# Tuning a minibinder against a DUF3467 protein

The target is a DUF3467 domain-containing protein from the Bacteroidota/Chlorobiota group: MATFDPNTDGDSELNIELTPEKAEGTYANLVMIAHSPEEFILDFIRVVPGVQKARVKSRIIVTPQHAKRLLNALQDNISRYEEAHGAIAEPDGDDGGNNPPPMNFGGFRGKA

The starting design is a 91-residue minibinder: SNYEYASAEMIDFGDKTATFPMKVKSLEILKILIDLIIDKLKEFPGWTDVTFEATLDKDGNVILEVINNSEIDEELKNSYYYISVELFDVQ

Backbone model:
Amino acid sequence: MATFDPNTDGDSELNIELTPEKAEGTYANLVMIAHSPEEFILDFIRVVPGVQKARVKSRIIVTPQHAKRLLNALQDNISRYEEAHGAIAEPDGDDGGNNPPPMNFGGFRGKA
Amino acid sequence: SNYEYASAEMIDFGDKTATFPMKVKSLEILKILIDLIIDKLKEFPGWTDVTFEATLDKDGNVILEVINNSEIDEELKNSYYYISVELFDVQ
Repeated sequence: MATFDPNTDGDSELNIELTPEKAEGTYANLVMIAHSPEEFILDFIRVVPGVQKARVKSRIIVTPQHAKRLLNALQDNISRYEEAHGAIAEPDGDDGGNNPPPMNFGGFRGKA
Repeated sequence: SNYEYASAEMIDFGDKTATFPMKVKSLEILKILIDLIIDKLKEFPGWTDVTFEATLDKDGNVILEVINNSEIDEELKNSYYYISVELFDVQ
């Protein structure tokens, strides 16, 4: 009897490496999604209170077909999570009808 | 509490303006979102020279209007970009 399992060797045709730097991950609290006919661009951004500048931490580019498969995969994962742990809390959209404007807002103009 | 967000806009190259209604809680976050949206728009072909104005509507939404001062390239008019922004809760 061989000491290896041929059925598990299918993964050896694709080697995936996660470097230590990538394994740390990237925290993001803002996502900007854009698409053209050819591609979807997912920009993951970290906004830090008290820091006036935010930068794109990671940009992921996928085809429209792959974006759709990603959406479906994420939905399936969320559904499984909710079956096991209960519904994920969502923000209350009706918080006493209060959506105050920024303080002292009188308008801006700019050129870029 | 509400999510802070900027709405989506489909941007045709023939357009002279793009409009982004935004639902934001603070001036600090608003300025960051405007900068991010402007930087993103300037990645598109034909949107390299812009002016913008942000005003408040009656419902408390901020309306960002971006005016394209660049020359319009008619060969690109069938192309578009779509932008949406979702801000999660800021801690």

The site includes the target's strands at N29–S36 and F108–A112, plus loops around V47 and P100–F105. Residues below belong to the binder unless marked as the target's.

None of these binders has been made or tested, so every structure and outcome is computed. Each variant is compared with the reference, the best design so far.

## L30V/A54M

What comes of a smaller helix residue and a longer strand residue?

Result: Predicted binding is about unchanged. L30 and A54 both rest against target F105 and F108, while neither replacement holds a steady contact. The contacts don't explain why this costs so little. The reference stays.

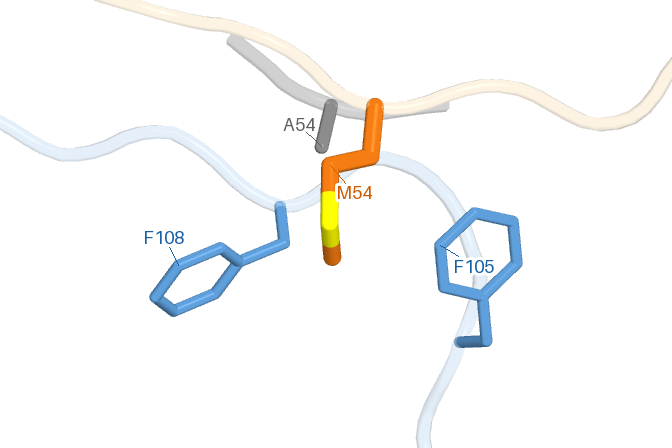
A54M beside target F105 and F108, with the old side chain gray, the new one orange and the target blue. These views use one predicted model apiece and draw its polar contacts as dashes; some don't hold up in repeat predictions, and the text doesn't count them.

## L30K/L36I

How does the helix take a lysine and an isoleucine?

Result: The modelled interaction gets much weaker, and no reliable pose emerges. In the reference, L30 meets target F105 and F108, and L36 meets target I45. Charge probably suits that aromatic patch poorly, though isoleucine's branching could also matter.

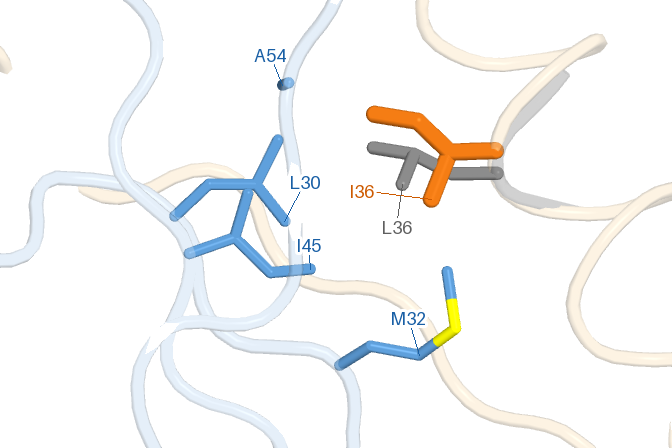
L36I laid onto the reference pose, near target L30, M32, I45 and A54.

## K31L/D49E

What if a helix lysine becomes leucine and a loop acid lengthens?

Result: The pair is predicted to strengthen binding and becomes the reference. L31 lies against target F108 as the lysine did, plausibly a better partner for a nonpolar ring. E49 gives up the aspartate's salt bridge to target K111. Elsewhere, V62 picks up target F105, and L87 reaches target N29 and V47.

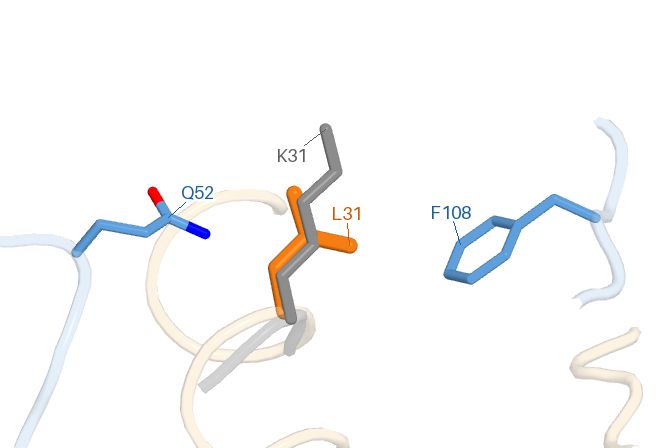
K31L with target Q52 and F108.

## I32E/E43T/Y82F/I83F

What happens when an acid moves along the helix and two phenylalanines enter the last strand?

Result: This variant is predicted to bind far worse, and its placement is uncertain. Glutamate replaces a hydrophobic partner for target V47, and threonine cannot keep E43's salt bridge to target R59. The side chains meeting target H35 and M32 change too, so the cause is unresolved.

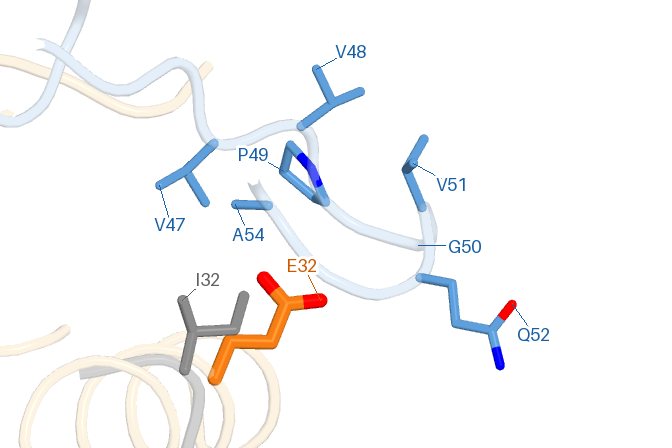
I32E by the target loop from V47 to A54.

## D39E/K42L/V85T/F88L

How do two helix changes combine with two near the C-terminus?

Result: The variant comes out far behind in the prediction, with no dependable pose. In the reference, D39 pairs with target K53 and K42 hydrogen-bonds to target A112. V85 covers target L30 and M32, and F88 covers target N29 and V31. A polar threonine and a missing ring may weaken that packing.

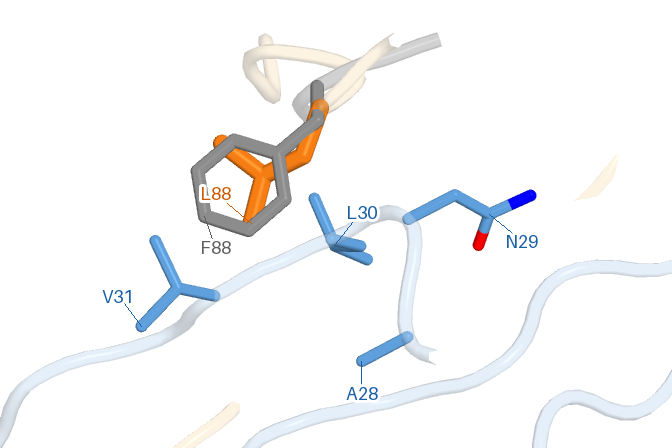
F88L alongside target A28 to V31.

## S26M/L31Q/A54Y/V62Y

What do methionine, glutamine and two tyrosines bring?

Result: They are expected to reduce affinity sharply, and the model finds no convincing arrangement. L31, A54 and V62 normally share the target's F105/F108 patch, while S26 only grazes target P102. Two added rings may crowd the patch just as glutamine makes it more polar.

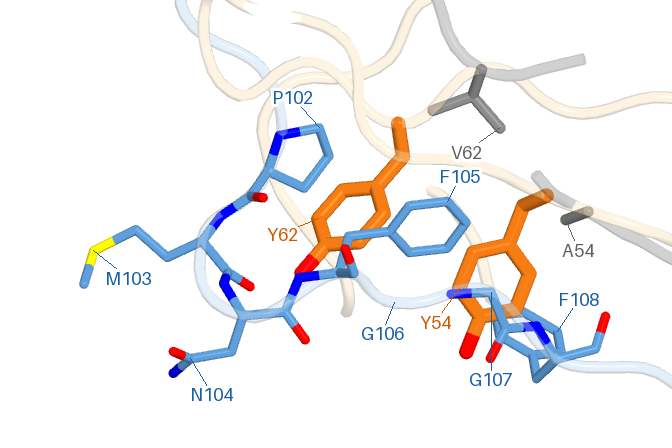
A54Y and V62Y laid onto the reference pose, beside target P102 to F108.

## P21L/K25Y/S70G/S84N

What follows from two strand mutations and two in loops?

Result: The modelled interaction gets stronger, and all four carry forward. Where K25 only brushed target P102, Y25 settles against target P100. Aromatic rings often pair well with proline, so this may contribute. N84 keeps the backbone hydrogen bond to target I33, and positions 21 and 70 make no lasting contact before or after.

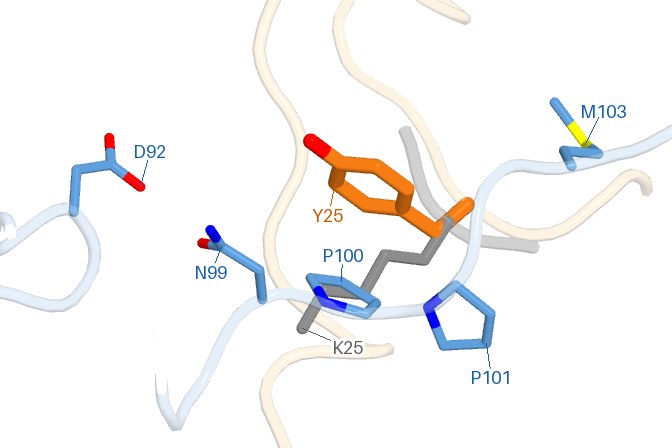
K25Y near target N99, P100, P101 and M103.

## L30R/E43D/T55D/Q91H

How does the interface respond to arginine, histidine and two aspartates?

Result: The set is predicted to weaken binding greatly. R30 keeps target F108 but loses target F105, and L31 and I34 both leave target F108. The shorter D43 drops the salt bridge to target R59. D55 remains peripheral, and H91's new hydrogen bond to target Y27 apparently cannot compensate.

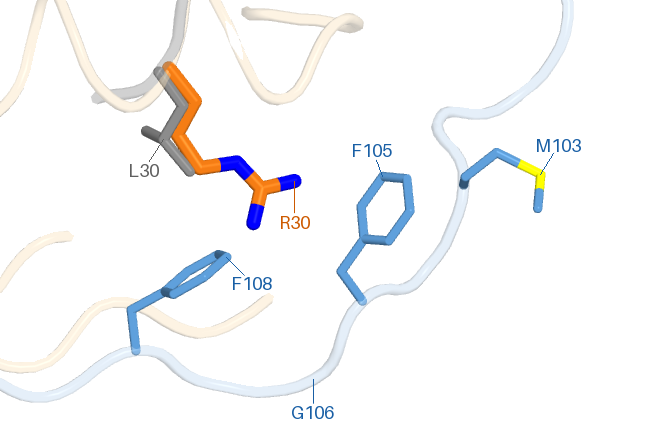
L30R with target M103, F105 and F108.

## V50A/F52S/V62A/Q91I

What if three side chains shrink and the last residue turns hydrophobic?

Result: The variant is predicted to bind worse. The pose shifts, and positions 50, 52 and 62 all lose their steady contacts, including backbone hydrogen bonds to target A112 and G110. Those side chains may help hold the paired strands in place. I91 gains contact with target Y27.

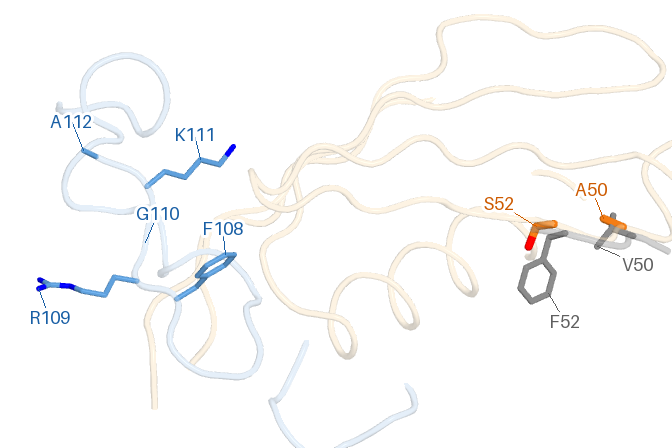
F52S and V50A along target F108 to A112.

## Y3M/L36P/E43S/F52Y

What is the effect of four changes that include a proline in the helix?

Result: The modelled interaction gets far weaker. P36 touches target M32 in place of the leucine's target L30, I45 and A54, and proline may also distort the helix. S43 loses target R59, M3 leaves the target's prolines, and Y52 keeps target G110 but not target F108.

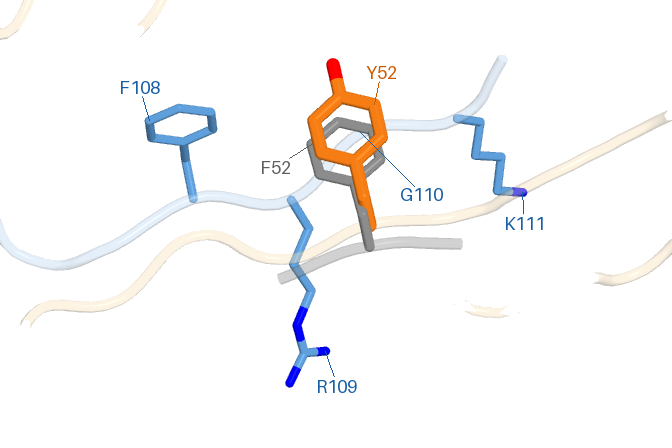
F52Y next to target F108 to K111.

## E43W/A54L/Y82N/L87E

How do two larger hydrophobic residues and two new polar ones fare?

Result: They are expected to reduce affinity heavily, and no trustworthy pose remains. Tryptophan cannot form the salt bridge to target R59, and asparagine removes the ring beside target H35. Glutamate brings charge to L87's place by target L30 and V47. Any of these, or the extra bulk near target F108, could contribute.

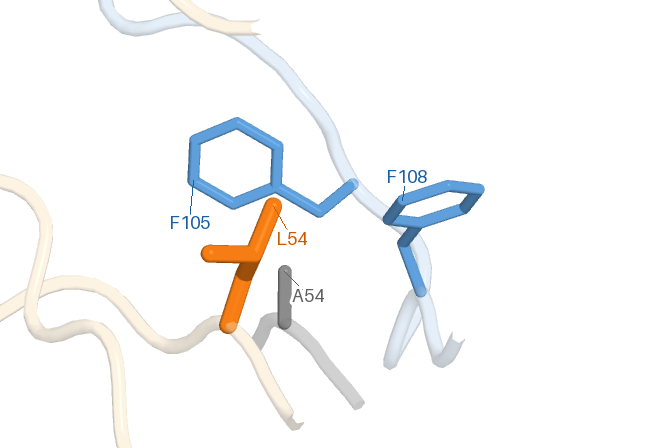
A54L by target F105 and F108.

## Y25K/I32K/F52Y/N84S

What do two reversions, a helix lysine and an added hydroxyl do?

Result: This combination comes out behind in the prediction. K25 scarcely reaches target P100. K32 hydrogen-bonds to the backbone of target V48 and V51 but gives up packing against target V47. Y52 and S84 keep their predecessors' contacts, so lost nonpolar packing is a plausible cause.

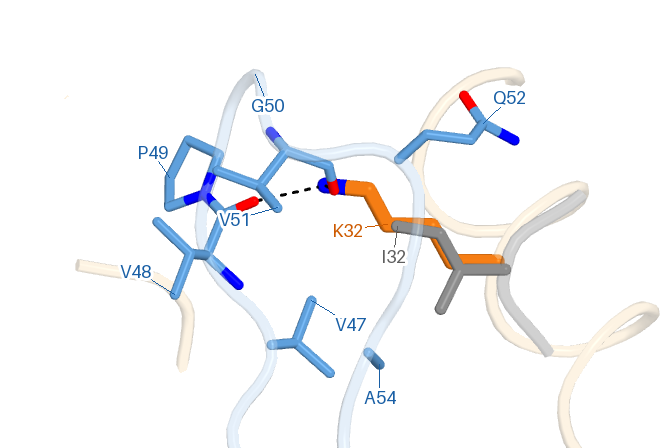
I32K and the target loop from V47 to A54.

## E28S/F52H

What changes with serine in the helix and histidine in the strand?

Result: The pair is predicted to weaken binding. H52 keeps the backbone bond to target G110 but loses target F108, perhaps because its ring is smaller and more polar. Position 28 trades a hydrogen bond to target G50 for a backbone bond to target Q52.

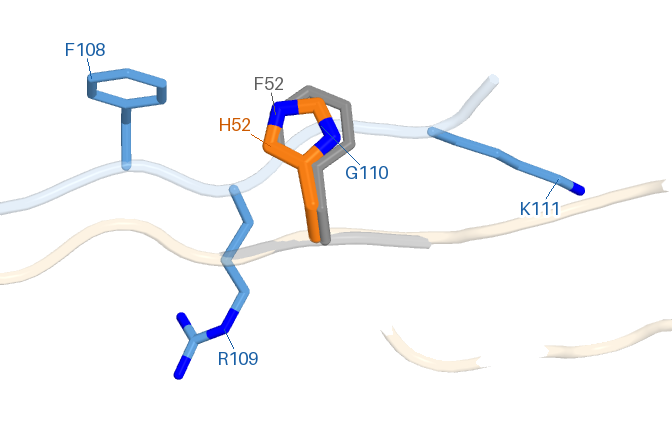
F52H beside target F108 to K111.

## K40Q/L87Y

What happens when a lysine becomes glutamine and a leucine becomes tyrosine?

Result: The variant is predicted to bind worse. Locally it looks attractive: Q40 replaces a like-charge encounter with target R59 by a hydrogen bond, and Y87 keeps the leucine's partners. However, F88 loses its packing against target N29 and V31, possibly disturbed by its bulkier neighbour.

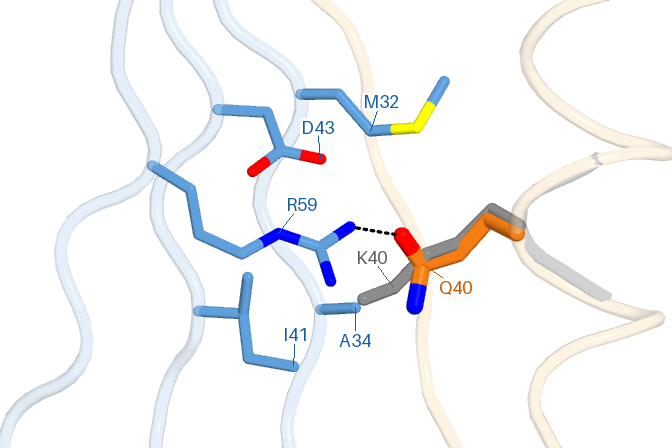
K40Q among target M32, A34, D43 and R59.

## E28T/L76F/Y81R/D89G

How does the design take one helix mutation and three in loops?

Result: These are expected to enhance affinity, and the variant becomes the reference. R81 sits against target S36 as the tyrosine did, while neighbouring Y80 gains a hydrogen bond to target H35 and contact with target P37. T28 and G89 shed hydrogen bonds, and F76 has no steady target partner, so the contacts explain the gain only partly.

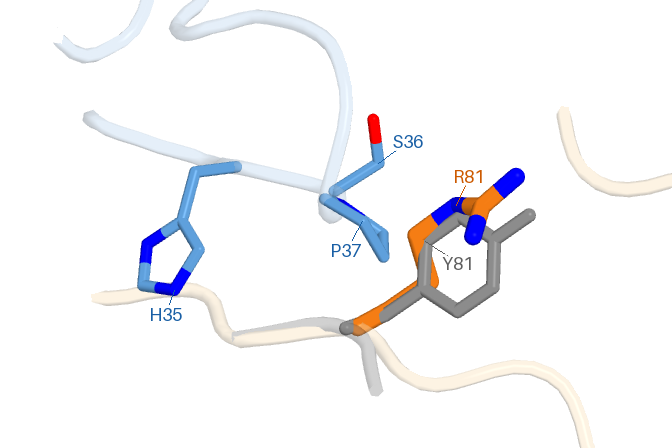
Y81R near target H35, S36 and P37.

## I34V/A54T

What comes of trimming an isoleucine and giving a strand position a hydroxyl?

Result: The modelled interaction stays about level, and the reference is kept. T54 adds hydrogen bonds to the backbone of target F105 and G107, while V34 and L31 lose target F108. The gains and losses may cancel.

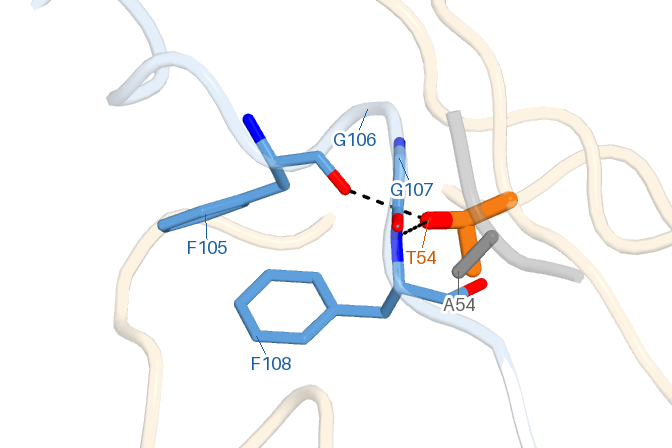
A54T with target F105 to F108.

## Y25D/Y80F/E86M/F88W

What if three aromatic positions change along with a strand glutamate?

Result: The variant falls far behind in the prediction. The pose shifts, D25 leaves target P100, and F80 loses target H35 and P37. M86 and W88 preserve the backbone pairing, and W88 adds a hydrogen bond to target A28. The two lost tyrosines are therefore plausible causes.

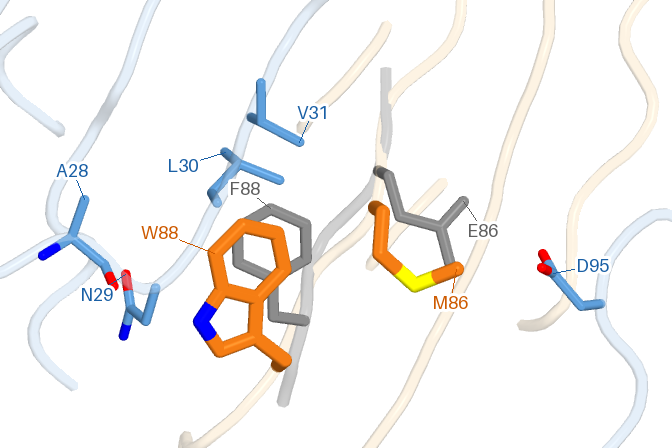
F88W and E86M near target A28 to V31 and D95.

## The final design

The best design combines K31L/D49E, P21L/K25Y/S70G/S84N and E28T/L76F/Y81R/D89G. It is predicted to bind far better than the start, with a confidently modelled interface.

Its sequence: SNYEYASAEMIDFGDKTATFLMKVYSLTILLILIDLIIDKLKEFPGWTEVTFEATLDKDGNVILEVINNGEIDEEFKNSYRYINVELFGVQ

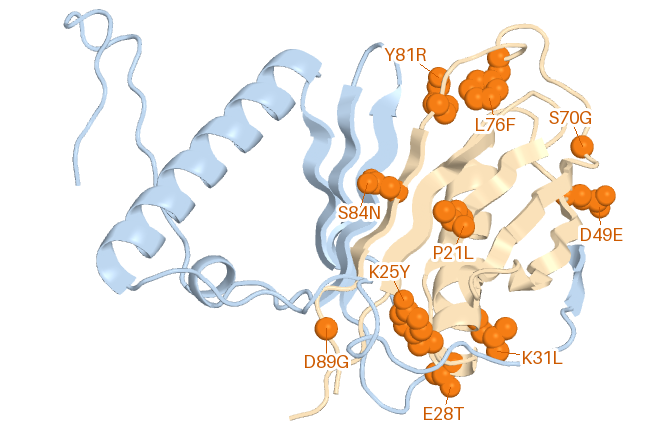
The final complex, with the target pale blue, the binder pale orange and the changed side chains as orange spheres.

## What this target wants

The predictions favor two strand pairings: binder residues 82–88 along target N29–H35, and 50–54 along target F108–A112. Since every variant changes several residues, the side-chain preferences are inferences.

Around target F105 and F108, they favor hydrophobic residues at 30, 31 and 62, and phenylalanine at 52. Position 54 accepts alanine, or threonine or methionine alongside a trimmed helix residue. Nonpolar I32, L36, V85, L87 and F88 cover the target's other strand and the surface around its V47. Tyrosines at 25 and 80 suit target P100 and H35, and E43 supplies a salt bridge to target R59.

The predictions argue against charge at 30, 32 or 87, proline at 36, replacing E43, and shrinking 50, 52 and 62 together. They also give little reason to trade nonpolar packing for an extra hydrogen bond.